# Mutating a nanobody against citrate lyase acyl carrier protein

The target is the acyl carrier protein of citrate lyase from Treponema. The site spans one face of a helix, a neighboring strand and nearby loops.

Target sequence: MEILHAATAGTLESSDVQITVLPSGELDVTIESDVIHQYGNHIRQLIMDALQRMGVQRGEIRVIDKGALDCTLEARLETVLHRAADKLVPEKWGK

Starting nanobody: EVQLVESGGGVVQPGGSLRLSCVASRISISNIIMAWYRQTPGNQRDWLATILGSGGSSYADSVKGRFTVSRDNAKNTVYLQMNSLRPEDTALYYCRDLYFNYWGQGTLVTVSS

In silico complex, binder last:
């Protein structure tokens, strides 16, 4: 999977996570979290496992976690990655 | 404690080749994304290559076609094959674990006549 354009999913509200992805040559993951001291390694492992499962080799992934459950984080990440990897609208209207 | 140890650095003439190794201990790298970087004095570390647990790889434009990253999971080792070396490739070379953010101590590569 290749990140082709910028995309964002999620919000900065309590119990949510906002994930922004951008094209990049390097695979670079940055995490801000209200629970970074307790769960930072766990959050990073979830992200890295998902990137591997989806075959993402390069891109900038910015994560701002407001205490999201694992399932919310995984859902937001999958959504944003699919949107960022989605090719532009077909060359002709209506395809 | 996790350790990453780079080796294989040395002095080589322009146009030459070197193969760097990064051996991990106290962690299995079989499912871990690994990367190579380099650094010159006074500068930030530059990303060179990334390799997935599955072996899929990507490269910085400056080294694409000259450098090849590979892994041998049985030896818990990542390699960087460097060909067609140039004086600007002179740097301290690091491997990095992208899961837990461990770095090696670096191995020095000097390309000079």
């Amino acid at each position: 999977m290749e990140i082709l354009h910028a995309a964002t999913a999620g919000t900065l509200e309590s119990s949510d996570v906002q994930i922004t992805v951008l094209p990049s040559g390097e695979l670079d993951v940055t995490i801000e979290s209200d629970v970074i001291h307790q769960y930072g390694n766990h959050i990073r492992q979830l992200i890295m496992d998902a990137l591997q499962r989806m075959g993402v080799q390069r891109g900038e992934i910015r994560v701002i976690d407001k205490g999201a459950l694992d399932c919310t984080l995984e859902a937001r990440l999958e959504t944003v990655l699919h949107r960022a990897a989605d090719k532009l609208v077909p060359e002709k209207w209506g395809k | 404690e996790v350790q990453l140890v780079e080796s294989g650095g040395g002095v080589v003439q322009p146009g030459g080749s070197l193969r760097l190794s990064c051996v991990a201990s106290r962690i299995s790298i079989s499912n871990i994304i690994m990367a190579w970087y380099r650094q010159t004095p006074g500068n930030q570390r530059d990303w060179l290559a990334t390799i997935l647990g599955s072996g899929g790889s990507s490269y910085a434009d400056s080294v694409k076609g000259r450098f090849t990253v590979s892994r041998d999971n049985a030896k818990n080792t990542v390699y960087l094959q460097m060909n067609s070396l140039r004086p600007e490739d002179t740097a301290l070379y690091y491997c990095r674990d992208l899961y837990f953010n461990y770095w090696g101590q670096g191995t020095l590569v000097t390309v000079s006549s």

Numbering runs sequentially along each chain, with no antibody scheme. On the target, the helix presents R44, Q45, M48, D49 and Q52, the strand L27, and the loops G25, E26, V56, Q57 and R58. Initially, the nanobody's CDR3 lies mainly against the helix, CDR1 meets target L27 and Q52, CDR2 reaches target Q52, Q57 and R58, and the framework covers target G25 and E26.

All structures and binding changes here come from a model's prediction and rating of each interface, not from measurement. Each mutant is built on the template, the best design so far, and compared with it. Mutations are always in the nanobody, and target residues are marked as such.

## S58→K + R96→Y

What happens with lysine at 58 and tyrosine at 96? The pair is predicted to be very harmful. In the template, S58 rests against target R58, and R96 sits near the similarly charged target R44. The mutant has no reliable placement. Lysine may introduce repulsion with target R58, but its effect cannot be separated from the tyrosine's.

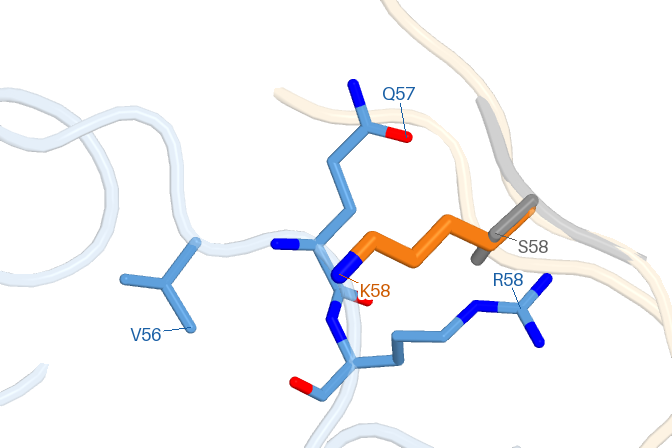
S58→K is overlaid on the template pose near target V56, Q57 and R58, with the old side chain gray, the new one orange and target residues blue. The close-ups each come from a single predicted structure, whose polar contacts are dashed; only those that persist from model to model count as bonds in the text.

## T50→V + S58→Y + Y99→F

How do two CDR2 changes fare alongside phenylalanine at 99? They bring a large predicted loss. T50 has no stable contact, S58 meets target R58, and Y99 lies along the helix, hydrogen bonding to target D49 and Q52. The model cannot place the mutant confidently. Losing the hydroxyl at 99 or adding bulk at 58 could each contribute.

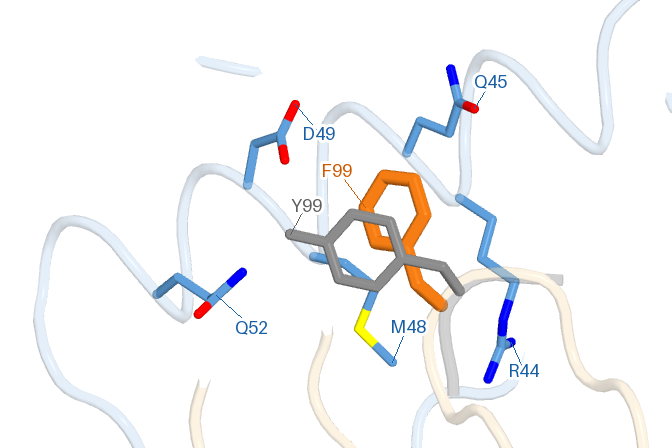
Y99→F is overlaid on the template pose beside target R44, Q45, M48, D49 and Q52.

## G56→P + S57→T

What do proline and threonine do in CDR2? This mutant underperforms in silico. Both positions only graze target Q57, before and after. Farther away, Y99 loses hydrogen bonds to target Q52 and the target D49 backbone, while N101 trades its bond to target R44 for packing. A stiffer CDR2 might shift how the whole nanobody sits.

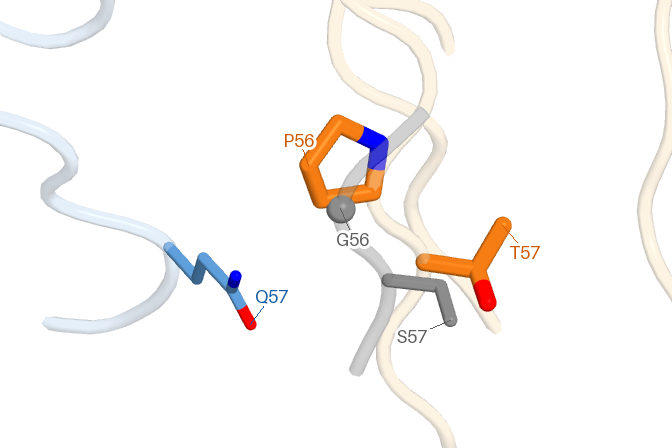
G56→P + S57→T appear with target Q57.

## G56→K + L98→K

What follows from lysines at 56 and 98? They are expected to reduce affinity sharply. G56 is peripheral, but L98 nestles against target L27 and M48 while its backbone bonds to target R44. No dependable pose emerges for the mutant. One plausible cost is pushing a charged amine into that hydrophobic patch.

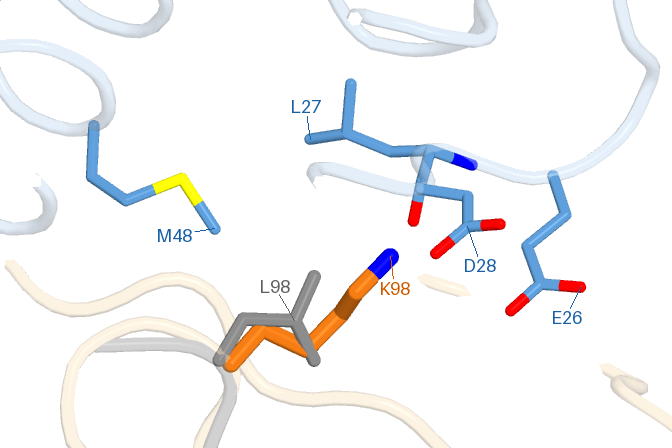
L98→K is superimposed on the template pose near target E26, L27, D28 and M48.

## L52→Y + S57→A

How does CDR2 respond to a larger residue at 52 and a smaller one at 57? The combination is computed to be strongly unfavorable. L52 originally leans on target Q57, which S57 merely brushes, and the mutant's placement is uncertain. The rigid tyrosine ring may fit poorly where leucine sits, though alanine could share the blame.

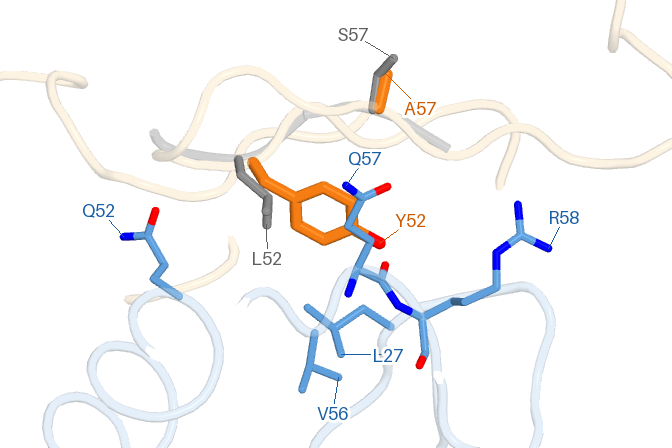
L52→Y + S57→A are overlaid on the template pose by target L27, Q52, V56, Q57 and R58.

## I32→V + L98→Y

What if residue 32 shrinks and residue 98 turns aromatic? A large loss is predicted. I32 hardly reaches target Q52, whereas L98 contacts target L27, M48 and R44. With no trustworthy pose for the mutant, crowding of this patch by tyrosine is only an inference.

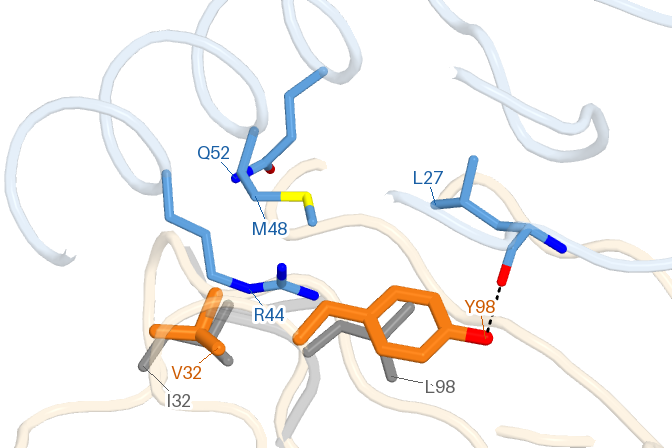
I32→V + L98→Y are shown with target L27, R44, M48 and Q52.

## I33→F + S57→L

What comes of larger hydrophobic residues at 33 and 57? They are predicted to be harmless but no better, so the template stays. F33 keeps isoleucine's contacts with target L27 and Q52 and adds target M48, V56 and Q57, while L57 remains marginal. R96 gains a salt bridge to target D28, but the backbone hydrogen bonds from G53 to target Q52 and Y59 to target R58 disappear. The gains and losses may cancel.

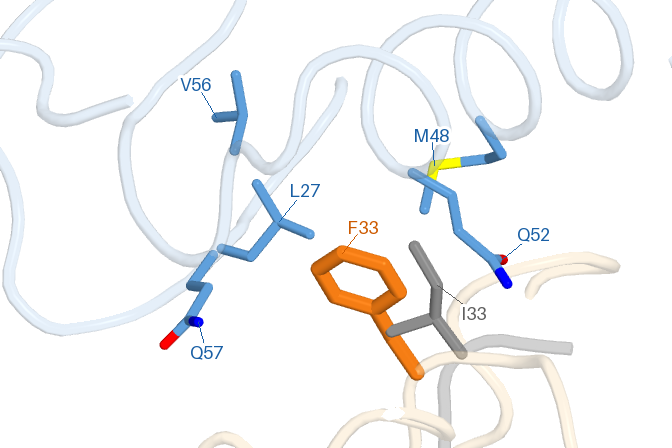
I33→F is shown among target L27, M48, Q52, V56 and Q57.

## S58→T + N101→Q

What does one extra carbon in each of two polar side chains do? The mutant outperforms the template in silico and replaces it. Residue 58 shifts its packing from target R58 to target Q57. Q101 lies against target R44, where N101 makes a hydrogen bond, and R96 is no longer close to that arginine. Better packing and less repulsion are both plausible, and neither mutation can be credited alone.

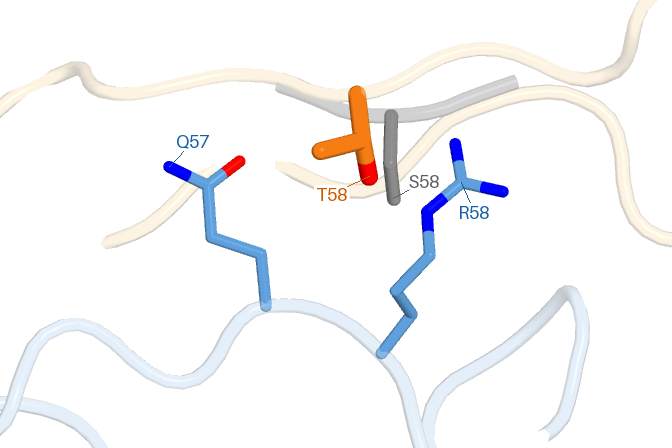
S58→T appears beside target Q57 and R58.

## G56→D + Q101→N

How does aspartate at 56 combine with a return to asparagine at 101? Together they are computed to be unfavorable. Residue 56 still skims target Q57, and residue 101 still rests on target R44. Although R96 pairs with target D28, it again approaches target R44. T58 loses its packing, and G53 and Y59 lose their backbone bonds, suggesting a loosened CDR2.

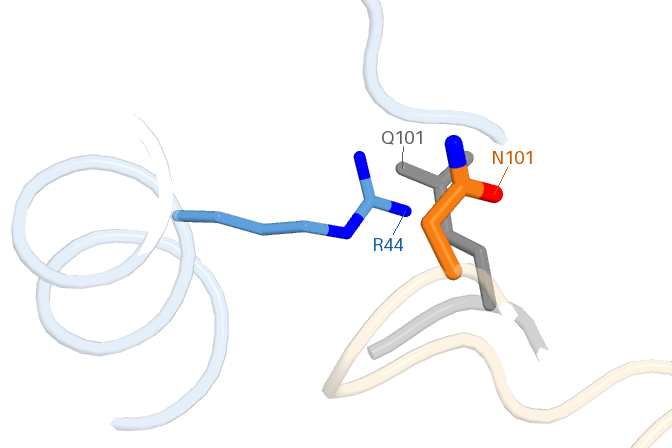
Q101→N is drawn with target R44.

## S54→D + S57→T

What about aspartate at 54 with threonine at 57? This pair underperforms severely in silico. In the template, the serines only brush target Q52 and Q57, respectively, yet the mutant cannot be placed with confidence. Such light contacts do not explain the result.

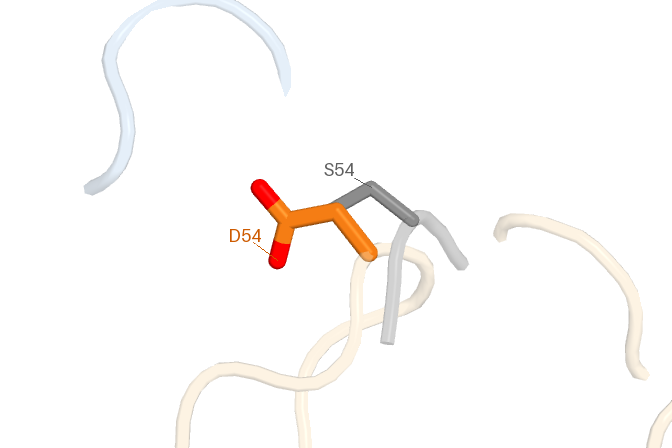
S54→D is shown with no target residue near enough to draw.

## S57→N + L98→R

How do asparagine at 57 and arginine at 98 fare? They are predicted to be highly harmful. S57 is marginal, while L98 touches target M48 and bonds through its backbone to target R44. The mutant yields no convincing pose. Arginine probably suits neither the nonpolar methionine nor the positive charge nearby.

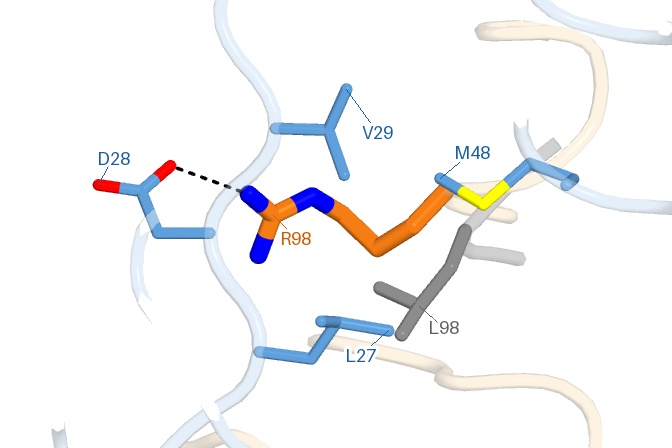
L98→R is shown near target L27, D28, V29 and M48.

## S54→N + G56→S

What do neutral polar replacements at 54 and 56 bring? The result is a predicted gain, and both enter the template. Residue 54 still only grazes target Q52, as residue 56 does target Q57. The contacts offer no explanation, though an effect on loop shape is possible.

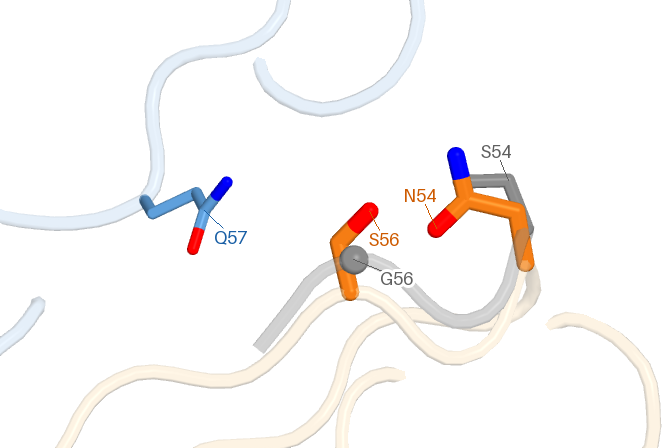
S54→N + G56→S appear with target Q57.

## I32→N + L52→M + S57→T

What happens when asparagine in CDR1 accompanies methionine and threonine in CDR2? The trio is expected to enhance affinity and is carried forward. M52 retains leucine's contact with target Q57 and also reaches target Q52. Residue 32 still lacks a stable contact, and residue 57 stays peripheral. T58 adds packing against target R58, although K64 now sits near that like charge. Flexible methionine may fit well between the glutamines, but it is not tested alone.

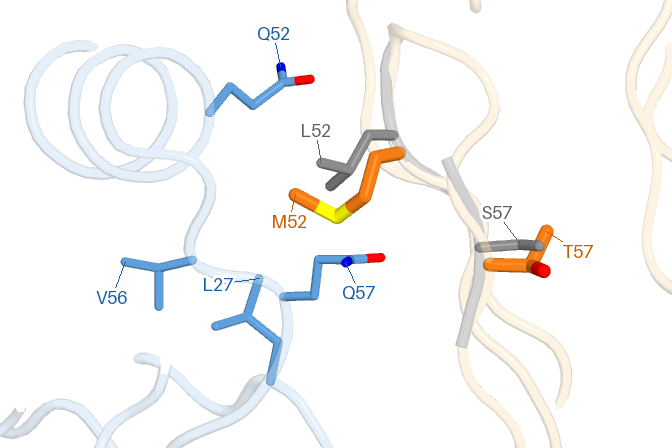
L52→M + S57→T are drawn with target L27, Q52, V56 and Q57.

## M52→H + Y59→F

How do histidine at 52 and phenylalanine at 59 compare with the template? They give a predicted loss. H52 stays against target Q57 and bonds to its backbone, but gives up methionine's contact with target Q52. S56 also gains a bond to target Q57. Meanwhile, target R58 loses both the backbone bond from residue 59 and the packing from T58. The new hydrogen bonds apparently fail to compensate.

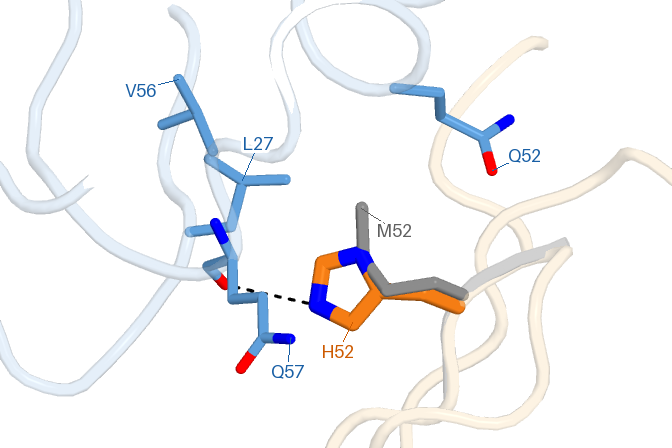
M52→H is shown beside target L27, Q52, V56 and Q57.

## I33→L + L98→F + F100→K

What results from leucine at 33, phenylalanine at 98 and lysine at 100? Affinity is expected to fall steeply. In the template, I33 meets target Q52, L98 meets target L27 and M48, and F100 meets target Q45. No reliable arrangement is found for the mutant. A ring at 98 may again be too bulky, although the other mutations cloud that reading.

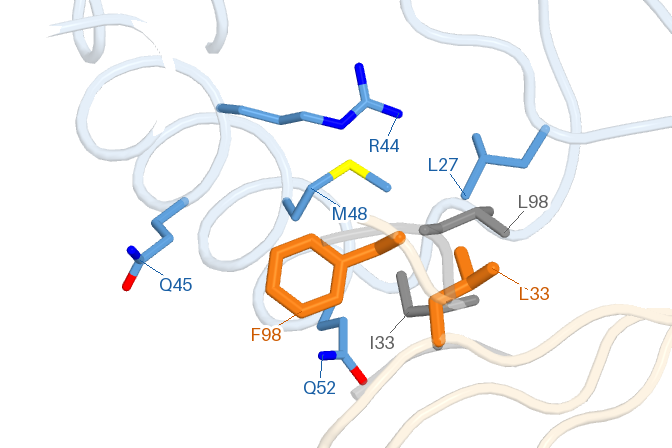
I33→L + L98→F are overlaid on the template pose with target L27, R44, Q45, M48 and Q52.

## T57→S + F100→T

What if serine returns at 57 and residue 100 loses its ring? The change is computed to be roughly neutral and is not kept. Residue 57 still skims target Q57, while T100 gives up phenylalanine's contact with target Q45. L98 loses touch with target M48, but I33 picks up target L27 and M48. The ring at 100 seems dispensable here.

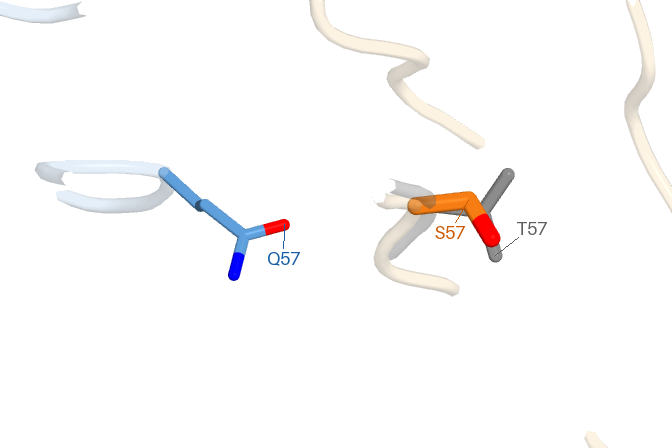
T57→S appears next to target Q57.

## L98→I + Y99→V

How does CDR3 take two beta-branched residues? It performs about as well in silico, leaving the template unchanged. I98 contacts target L27 and V29, while V99 takes over leucine's packing against target M48 and its backbone bond to target R44. Tyrosine's bonds to target D49 and Q52 vanish, as do the Y59 and Q101 contacts. However, N32 and I33 now reach target M48, and I33 also meets target L27. Covering the hydrophobic patch differently may offset the losses.

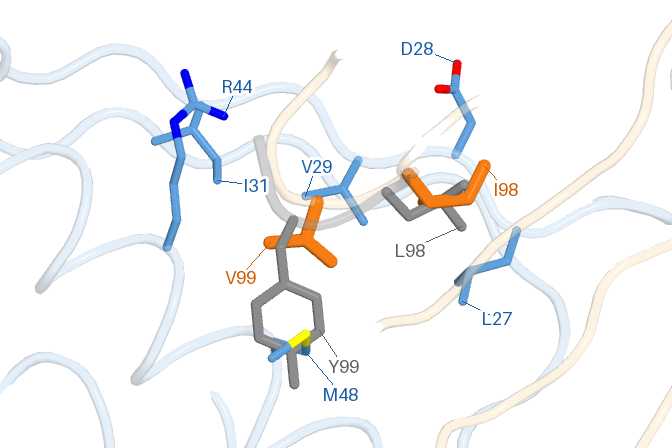
L98→I + Y99→V are shown with the template laid onto the new pose, near target L27, D28, V29, I31, R44 and M48.

## L98→V + F100→T

What does valine at 98 do alongside threonine at 100? This pairing is computed to be very unfavorable. L98 covers target L27 and M48, and F100 touches target Q45, but the mutant has no credible pose. Because F100→T is tolerated alongside T57→S, suspicion falls on valine, which may be too short for the patch.

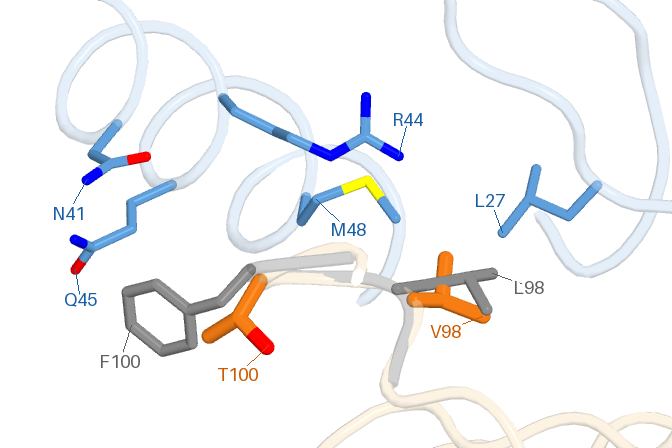
L98→V + F100→T are overlaid on the template pose near target L27, N41, R44, Q45 and M48.

## The resulting design

The best design carries I32→N + L52→M + S54→N + G56→S + S57→T + S58→T + N101→Q. It far outperforms the starting nanobody in silico, and its interface is predicted with confidence.

Final sequence: EVQLVESGGGVVQPGGSLRLSCVASRISISNNIMAWYRQTPGNQRDWLATIMGNGSTTYADSVKGRFTVSRDNAKNTVYLQMNSLRPEDTALYYCRDLYFQYWGQGTLVTVSS

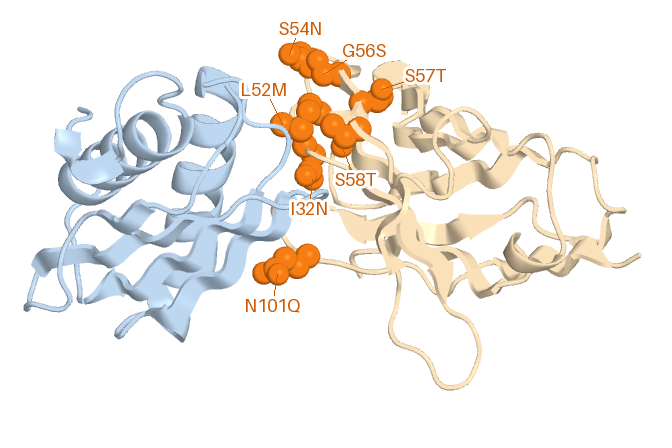
The final complex shows the target in pale blue and the nanobody in pale orange, with side chains that differ from the start as orange spheres.

## What this target wants from a binder

The predictions favor a medium-sized aliphatic residue at 98 against target L27 and M48, with a CDR3 backbone hydrogen bond to target R44. Leucine serves, and isoleucine is tolerated together with V99. Every mutant with a charged, aromatic or shorter residue at 98 shows a large predicted loss, though each carries other mutations. Along the helix, the favored design has Y99 bonding to target D49 and Q52 and Q101 resting on target R44, while F100 appears less important.

In CDR2, the predictions favor flexible methionine at 52 between target Q52 and Q57, compact threonine at 58, and neutral polar residues at 54 and 56. Support comes from I33 against target Q52, backbone bonds from N31 and G53 to target Q52 and from Y59 to target R58, and framework Y37 and W47 at target E26.

Judging from combined mutations, the predictions argue against rings at 52, lysine or tyrosine at 58, aspartate at 54, and charge or proline at 56. They favor keeping the hydrophobic patch covered and adding contacts without displacing those already in place.